The starting design was a 66-residue minibinder, modelled against ribosomal RNA small subunit methyltransferase G from Epsilonproteobacteria (the sequence shown may be one domain of it), an enzyme that methylates a guanine in 16S ribosomal RNA. It was mostly helical: a long first helix and a third helix carried most of the contacts, while a short second helix and the first few residues touched the edges of the site. Every structure and every ranking described here was computed, not measured in the laboratory.

Target sequence: MQKYEKYINLLLKYNKIHKLSGAKTPDEVMEHIDDSLYIRKFIDFKKIESILDIGTGAGFPGMVLAIQYPHIHFTLVEPLQKRVAFLYLIKSEYGLENVKIVADRVENIKSFKVDLITSRAVTKTKALLDLAKDFIRSDTLVLLFKGSSVDEELSSDLNYKIFPRGNRNYLLLE
Starting design: QFDDIDALDKEGDKWARENKEKAREFAESDDDDDDDDDGDGSSAEALLLRITREFERRIRRVRRRR

Predicted structure:
């Protein structure tokens, strides 16, 4: 709780000026933080050395996880510059040396392979996989934060699991 | 197209270091719902707007170099 106090405070105040997210109260921001951290129940972070967070927004889940795992290398991709400015202020406040922030769309950056790709962005699974294909090895995990249902056809070739939590569904692709 | 993640990240880190104390002052302010229009642009909100515009200018400069 206290670990994220500065994050919550800056987000809420910044959000009044630049609309970084829909969260308006500390409890709403804390729910986004808890949502991000919940994936620890089914992802073994001891096996993860590198994470790409596509469309990180106000830092969910990528910045939240980077604060918890200073030994894992994070690349946070977000095209909206006002959001990226906020992310750099948080990075500086927490002294995070394990985080790179990219103010661009993921299709515009030179690819590199990672162990885990996360995204909370509202994008269909096939479209996200197409955007991310050059960042994926055979053992890369892809974790998508979906809403109250997964309303899309998934190819029978995909190896996936769905982990529900209230109004959230975490779609894990192997 | 743009393959220099490090150039963007270095500029962002530099900007954030230069503005860290201003950001802390803003985050610690008690009255972030001040609806009084003082119009002088010296409020904590006006400061945040100015440093954010500077960030945007710096990122544009890095992108123009490619």
């Amino acid at each position: 709780m206290q670990k994220y106090e500065k994050y919550i405070n800056l987000l809420l105040k910044y959000n009044k000026i630049h609309k970084l997210s829909g969260a308006k109260t500390p409890d709403e921001v804390m729910e986004h933080i808890d949502d991000s951290l919940y994936i620890r129940k089914f992802i073994d972070f001891k096996k993860i050395e590198s994470i790409l967070d596509i469309g990180t927004g106000a830092g969910f889940p990528g910045m939240v996880l980077a604060i918890q795992y200073p030994h894992i290398h994070f690349t946070l991709v977000e095209p909206l510059q006002k959001r990226v400015a906020f992310l750099y202020l948080i990075k500086s406040e927490y002294g995070l040396e394990n985080v790179k922030i990219v103010a661009d769309r993921v299709e515009n950056i030179k690819s590199f392979k990672v162990d885990l790709i996360t995204s909370r962005a509202v994008t269909k699974t096939k479209a996200l996989l197409d955007l991310a294909k050059d960042f994926i090895r055979s053992d890369t995990l892809v974790l998508l934060f979906k809403g109250s249902s997964v309303d899309e056809e998934l190819s029978s070739d995909l190896n996936y699991k769905i982990f529900p939590r209230g109004n959230r569904n975490y779609l894990l692709l192997e | 197209q743009f393959d220099d993640i490090d150039a963007l990240d270095k500029e962002g880190d530099k900007w954030a270091r230069e503005n860290k104390e201003k950001a802390r002052e803003f985050a610690e302010s008690d009255d972030d719902d001040d609806d009084d229009d003082d119009g002088d642009g010296s409020s904590a909100e006006a400061l945040l707007l100015r440093i954010t515009r500077e960030f945007e200018r710096r990122i544009r400069r890095v992108r123009r170099r490619r």

The target presented two helices, roughly Lys6 to Ile17 and Gln81 to Glu93, beside a strand from Val99 to Ala103 and a loop from Asp104 to Phe112. Binder Trp15, Ala16 and Ala23 lay on target Tyr88 and Leu89, and binder Phe55 covered target Gln81, Val84, Ala85 and Tyr88. Around this greasy centre ran charged pairs: binder Asp6 with target Lys100, binder Asp9 and Asp13 with target Lys91, binder Arg24 with target Glu93, and binder Glu56 with target Lys82. Binder Leu48 and Leu49 reached target Ile17, and binder Phe2 met the loop at target Asn108 through its backbone. This design was the first incumbent.

Round 1 combined Asp6→Glu/Asp9→Tyr/Asp32→Glu/Glu56→Phe. It ranked far worse, and the incumbent stayed. Before the edits, binder Asp6 paired with target Lys100, Asp9 with target Lys91, and Glu56 with target Lys82, while Asp32 rested on target Lys16. The edited binder was no longer placed reliably, so its new contacts could not be read. Two of the edits removed a negative charge that had faced a lysine, which may have contributed, but four simultaneous changes cannot be separated.

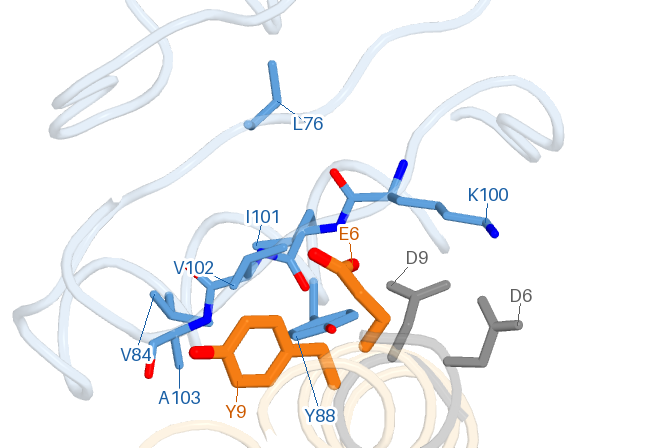
Close-up of Asp6→Glu and Asp9→Tyr laid onto the earlier pose, with the old side chains gray, the new ones orange and target residues including Tyr88, Lys100, Ile101 and Val102 blue. The close-ups each come from a single predicted structure, whose polar contacts are dashed; the text goes by what most predictions agree on, which may be fewer bonds.

Round 2 made Asp9→Tyr alone. It too ranked far worse, leaving the incumbent in place. In the first helix, binder Asp9 had been unusually busy: it paired with target Lys91, hydrogen-bonded to target Tyr88 and to the backbone of target Ile101, and lay against target Lys100. The model with tyrosine had no dependable placement. The likeliest reason is that tyrosine is neutral and much larger, so it could not replace a small acid beside two lysines.

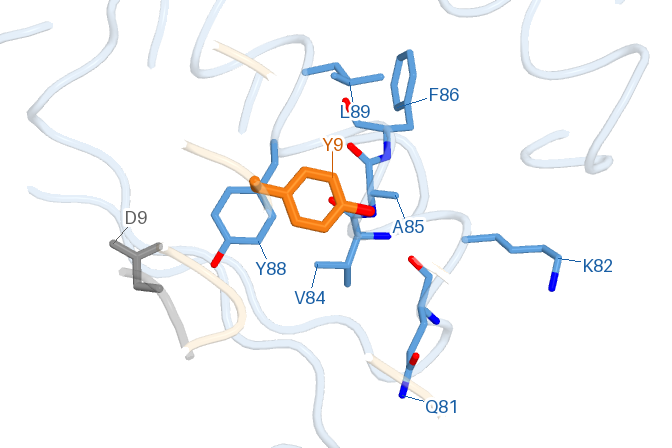
Close-up of Asp9→Tyr laid onto the earlier pose, with target residues including Val84, Ala85, Tyr88 and Leu89.

Round 3 combined Asp13→Glu/Arg24→Tyr/Asp32→Asn/Phe55→Asp and ranked far worse; the incumbent held. Binder Asp13 had paired with target Lys91 and Arg24 with target Glu93, Asp32 had rested on target Lys16, and Phe55 had filled the space over target Gln81, Val84, Ala85 and Tyr88. Again the placement was lost. A charged aspartate in Phe55's largely nonpolar surroundings is a plausible contributor, though the set does not isolate it.

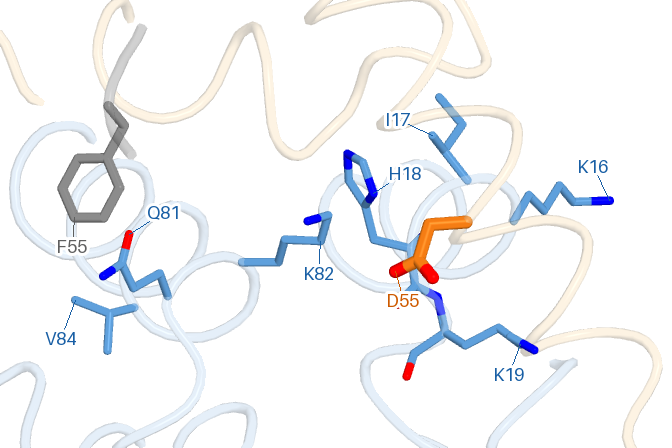
Close-up of Phe55→Asp laid onto the earlier pose, with target residues including Ile17, Gln81, Lys82 and Val84.

Round 4 tested Phe55→His by itself. It ranked far worse, and the incumbent was kept. Here the contacts could be read: the histidine still lay against target Val84, Ala85 and Tyr88 but had lost target Gln81. Elsewhere, binder Phe2 lost its backbone hydrogen bond with target Asn108, and binder Glu56 its salt bridge with target Lys82. Histidine is smaller and more polar than phenylalanine, which probably suits this third-helix position poorly, although the surviving contacts alone would not have suggested so large a drop.

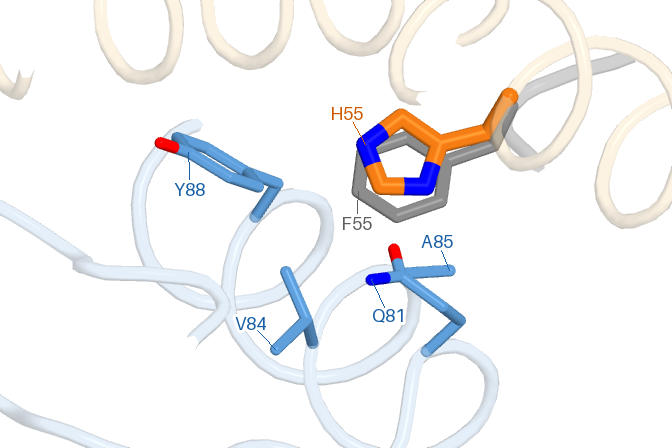
Close-up of Phe55→His, with target residues Gln81, Val84, Ala85 and Tyr88.

Round 5 combined Arg17→Ile/Arg24→Val/Phe55→Trp/Arg63→Ile and ranked far worse, so the incumbent was unchanged. Binder Arg17 had only grazed target Ser92, whereas Arg24 had paired with target Glu93 and Arg63 had hydrogen-bonded to the backbone of target Ala103. No reliable placement came back. Losing the positive charge opposite target Glu93 may have hurt; whether tryptophan could serve at position 55 remained unanswered, because it was not tried alone.

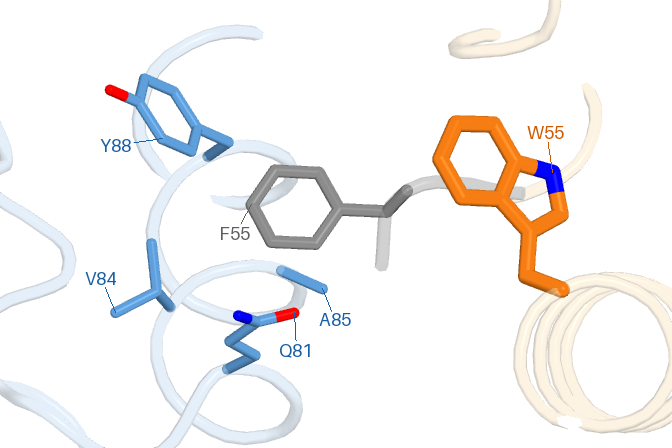
Close-up of Phe55→Trp laid onto the earlier pose, with target residues Gln81, Val84, Ala85 and Tyr88.

Round 6 combined Gly12→Asp/Asp13→Gln/Leu48→Asn/Arg66→Gln. The set ranked far worse and the incumbent stood. Binder Gly12 had lightly touched target Tyr88, Asp13 had paired with target Lys91, Leu48 had sat on target Tyr14 and Ile17, and Arg66, at the tail, had held nothing consistently. The placement could not be trusted afterwards. Glutamine cannot form the salt bridge that Asp13 made, and asparagine is a poor greasy partner for target Ile17; either may have mattered.

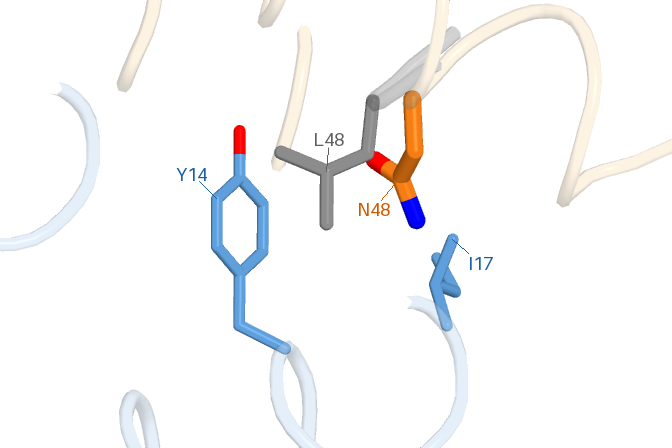
Close-up of Leu48→Asn, with target residues Tyr14 and Ile17.

Round 7 made the single edit Arg63→Gly. It ranked worse, a clear but smaller setback than those before it, and was not carried forward. Near the end of the third helix, binder Arg63 had hydrogen-bonded to the backbone of target Ala103; glycine kept no lasting contact, and binder Phe2 also lost its backbone bond with target Asn108. Glycine offers no side chain and tends to loosen a helix, which probably explains the result.

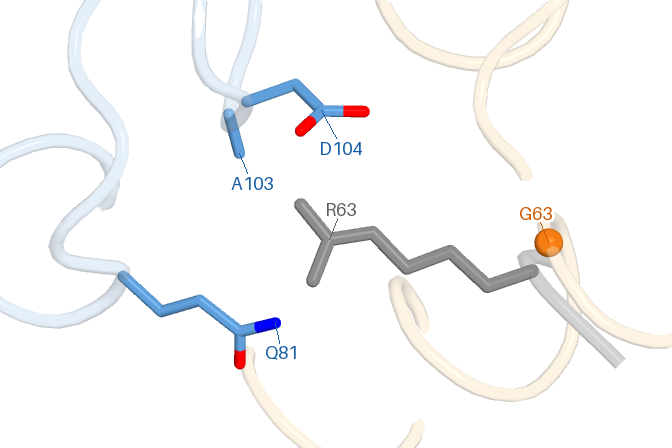
Close-up of Arg63→Gly, with target residues Gln81, Ala103 and Asp104.

Round 8 made Thr52→His alone. It ranked better and became the new incumbent. Binder Thr52 had hydrogen-bonded to target Tyr14 and rested on target Lys82. The histidine kept both contacts and also lay against target Tyr14, His18 and Ala85. Its larger aromatic ring, still able to hydrogen-bond, is the probable advantage. Binder Phe2 now rested on target Asn108 and Lys110, though its backbone bond was gone, as was the salt bridge from binder Glu56 to target Lys82. Those same two losses accompanied Phe55→His, so they were evidently not decisive by themselves. One awkward feature appeared: binder Asp3 now sat close to target Asp104, negative beside negative.

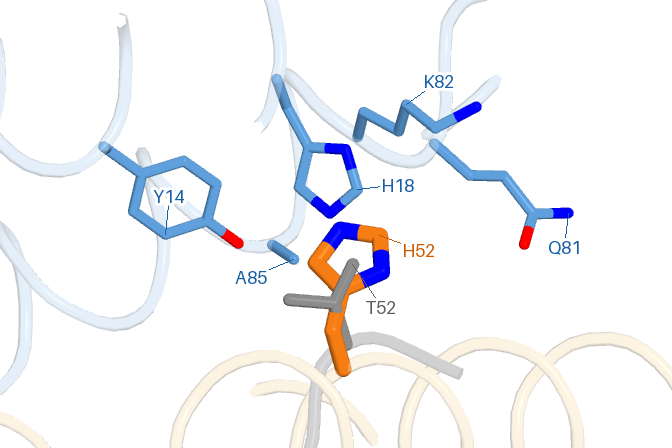
Close-up of Thr52→His, with target residues Tyr14, His18, Gln81, Lys82 and Ala85.

Round 9 applied Lys20→Tyr/Asp33→Tyr/His52→Trp/Phe55→Asn to the new incumbent and ranked far worse, so none was kept. Binder Lys20 had hydrogen-bonded to the backbone of target Ser92, His52 had held target Tyr14, and Phe55 had covered its usual patch; Asp33 had no settled partner. The placement was lost. Asparagine is small and polar where a large aromatic ring had been, a reasonable suspect, but the blame is shared among four edits.

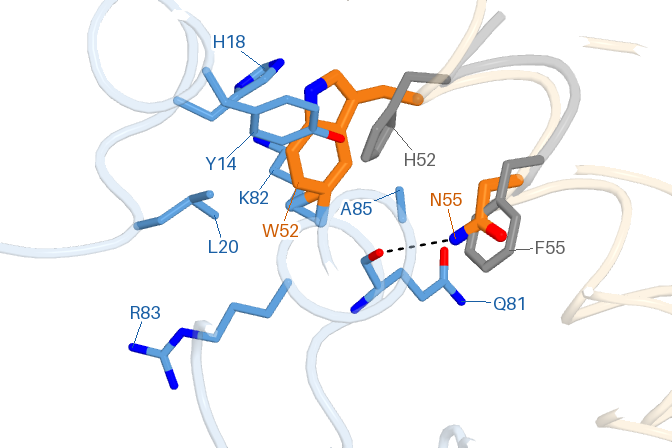
Close-up of His52→Trp and Phe55→Asn, with target residues including Tyr14, His18, Gln81, Lys82 and Ala85.

Round 10 made Leu48→Met alone. It ranked level with the incumbent, which was retained. Methionine still lay on target Tyr14 but no longer reached target Ile17, while binder Leu49 picked up target His18. At the other end, binder Phe2 drew off target Asn108 and binder Asp3 moved away from target Asp104. Both side chains are nonpolar and similar in size, which fits the even result.

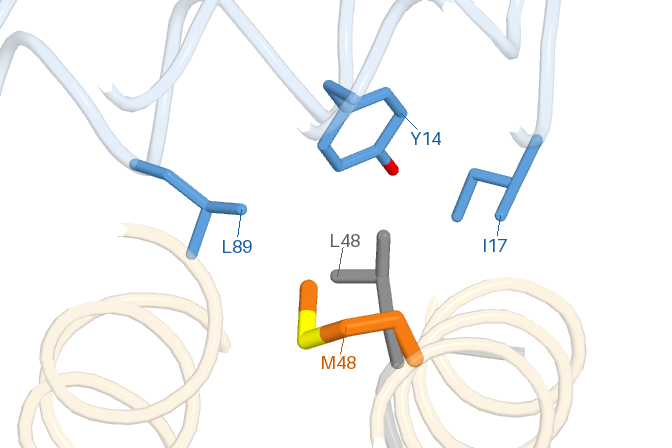
Close-up of Leu48→Met, with target residues Tyr14, Ile17 and Leu89.

Round 11 combined Phe2→Leu/Asp3→Ala/Gly12→Asp/Arg17→Glu and ranked far worse; the incumbent remained. Binder Phe2 had rested on target Asn108, Ile109 and Lys110. Asp3 shared a backbone hydrogen bond with target Asn108 despite its like charge near target Asp104, while Gly12 and Arg17 made only glancing contact with target Tyr88 and Ser92. The model gave no dependable placement. Leucine lacks phenylalanine's aromatic ring, but nothing here shows which edit did the damage.

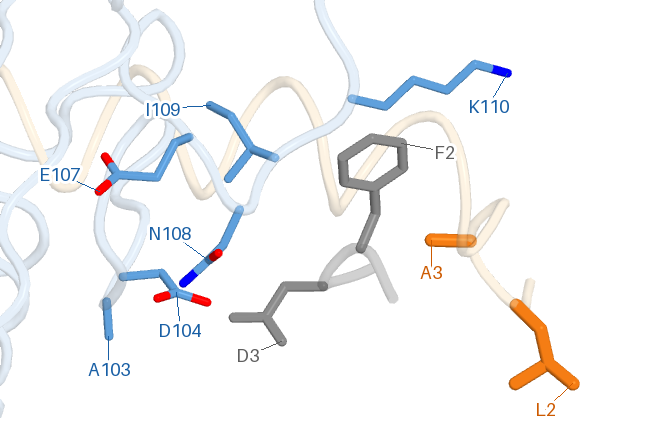
Close-up of Phe2→Leu and Asp3→Ala laid onto the earlier pose, with target residues including Asp104, Asn108, Ile109 and Lys110.

Round 12 made Asp34→Glu alone and came out even with the incumbent, which was kept. This second-helix residue had no lasting contact with the target before or after. Both side chains are acidic, and with no partner nearby there was little to gain or lose.

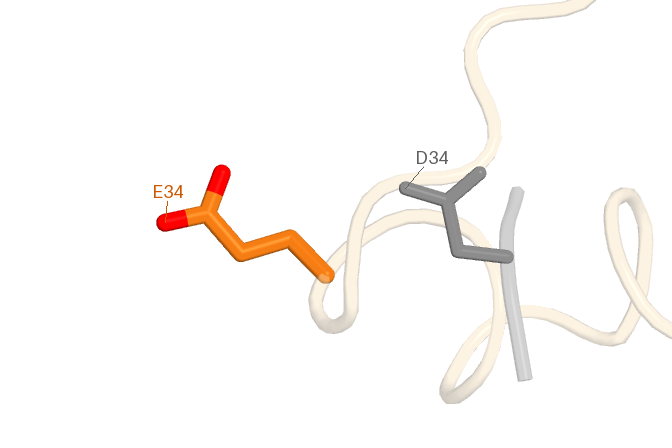
Close-up of Asp34→Glu, with the old binder laid onto the new pose and no target residue near enough to be drawn.

Round 13 combined Asp3→Ile/Asp35→Glu/Leu48→Met/Arg63→Ile. It ranked better, and all four edits entered the new incumbent. Binder Ile3 kept the backbone hydrogen bond with target Asn108, lay against target Asp104 and Ile109, and no longer placed a negative charge beside target Asp104. That is a plausible source of the gain, not an isolated one. Met48 had ranked level alone, and position 35 touched nothing steadily. Arg63 gave up its bond to the backbone of target Ala103 and a salt bridge with target Asp104, leaving Ile63 only a light touch on target Gln81 and Ala103. Binder His52 kept its hydrogen bond to target Tyr14 but came away from target Ala85, and binder Asp9 lost its bond to the backbone of target Ile101.

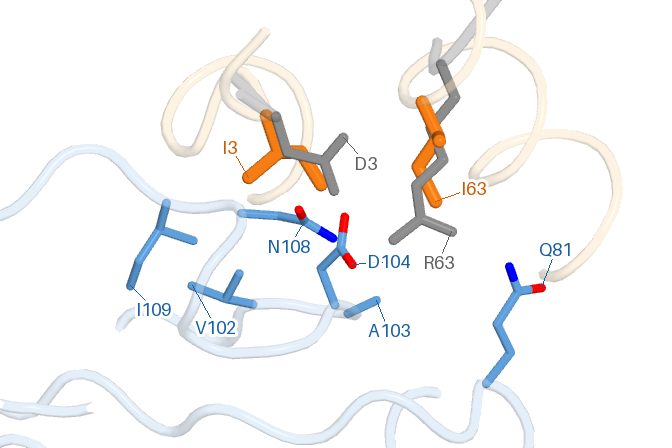
Close-up of Asp3→Ile and Arg63→Ile, with target residues including Gln81, Ala103, Asp104, Asn108 and Ile109.

Round 14 combined Ile3→His/Asp9→Ile/Asp31→Ile/Arg66→Thr and ranked far worse, so the incumbent was untouched. Binder Asp9 still paired with target Lys91 and hydrogen-bonded to target Tyr88, and binder Asp31 paired with target Lys13 and Lys16. Ile3 lay on the loop, and Arg66 just met target Asp104. The placement failed. Isoleucine cannot pair with lysine, and two acids were lost at once, a likely though unseparated cause.

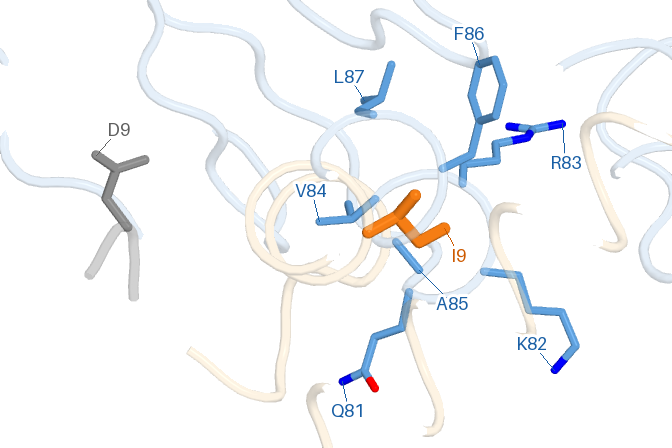
Close-up of Asp9→Ile laid onto the earlier pose, with target residues including Gln81, Val84, Ala85 and Leu87.

Round 15 combined Asp9→Asn/Ala16→Tyr/Asp31→Phe/Leu49→Asp. This set also ranked far worse and was dropped. Asparagine is close to aspartate in size but uncharged, so it could not have kept the salt bridge with target Lys91. Binder Ala16 had fitted against target Tyr88 and Leu89, Asp31 had paired with target Lys13 and Lys16, and Leu49 had lain on target Ile17 and His18. No trustworthy placement emerged, and the lost charges are only one of several possible reasons.

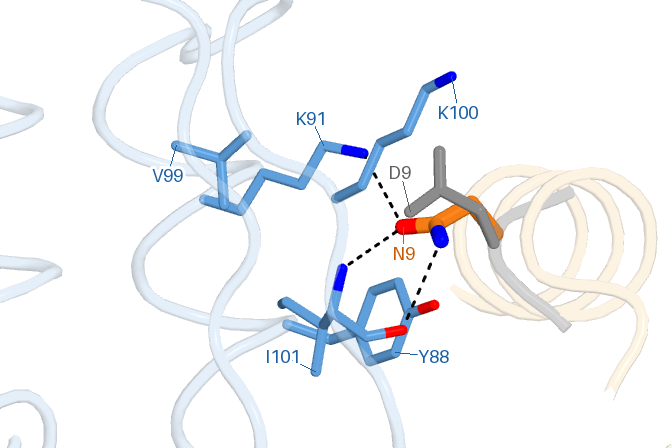
Close-up of Asp9→Asn, with target residues Tyr88, Lys91, Val99, Lys100 and Ile101.

Round 16 combined Asp13→Tyr/Ala16→Leu/Phe26→Trp/Arg60→Leu and ranked far worse, leaving the incumbent as it was. Binder Asp13 had paired with target Lys91, Ala16 had lain on target Tyr88 and Leu89, and Phe26 had rested on target Lys13, Tyr14 and Ile17; Arg60 had only skimmed target Gln81. The placement was again unreliable. Larger side chains at Ala16 may have crowded the contact, and the charge at position 13 was gone, but the edits cannot be told apart.

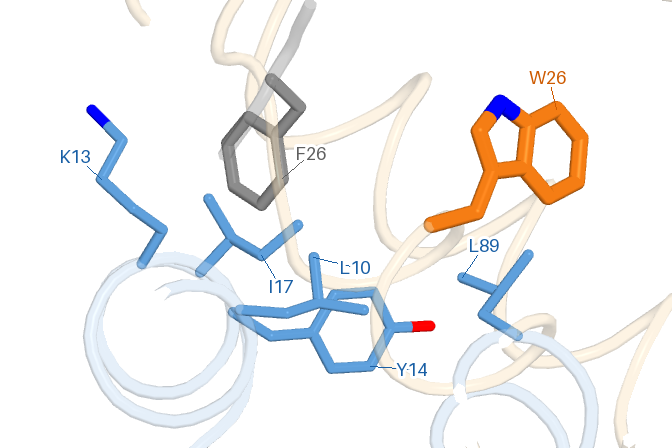
Close-up of Phe26→Trp laid onto the earlier pose, with target residues Leu10, Lys13, Tyr14, Ile17 and Leu89.

The best design overall was therefore the incumbent from round 13, which differed from the start by Asp3→Ile/Asp35→Glu/Leu48→Met/Thr52→His/Arg63→Ile and ranked better than it.

Final design: QFIDIDALDKEGDKWARENKEKAREFAESDDDDDEDDDGDGSSAEALMLRIHREFERRIRRVIRRR

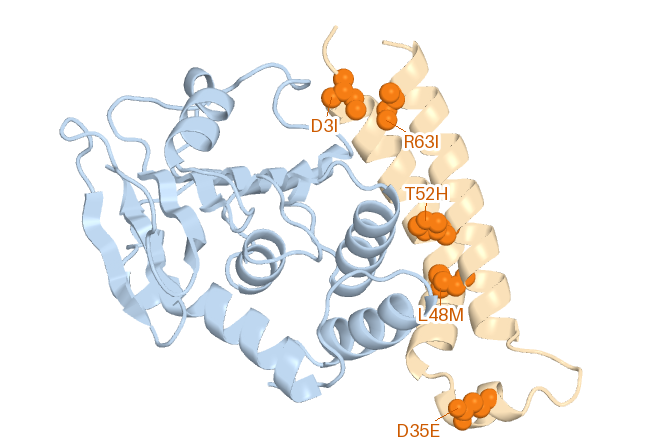
The whole final complex, with the target pale blue, the binder pale orange and the side chains that differ from the start shown as orange spheres.

Taken together, the predictions favored a binder with a nonpolar, aromatic centre framed by well-placed charges. At position 55, phenylalanine over target Gln81, Val84, Ala85 and Tyr88 was the choice to keep: histidine alone ranked far worse, and aspartate, asparagine and tryptophan appeared only in sets that failed. At position 9 they favored aspartate, facing target Lys91, Lys100 and Tyr88; tyrosine failed alone, and isoleucine and asparagine failed in company. Acids at positions 13 and 31, also facing lysines, and arginine at 24, facing target Glu93, looked worth keeping, though no single edit tested them.

Position 52 favored histidine, which can hydrogen-bond to target Tyr14 while lying against its neighbours. Position 48 accepted leucine or methionine, while asparagine was seen only in a failed set. Near target Asp104, the predictions favored avoiding another negative charge; isoleucine at position 3 belonged to a set that ranked better, but its own share is unknown. Position 63 was better not left as glycine, and isoleucine was tolerated there within that same set. Small alanine at 16 was the cautious choice beside target Tyr88 and Leu89. Positions 34 and 35 touched nothing steadily, and swapping one acid for another at 34 changed nothing, so effort was better spent where the binder met the target.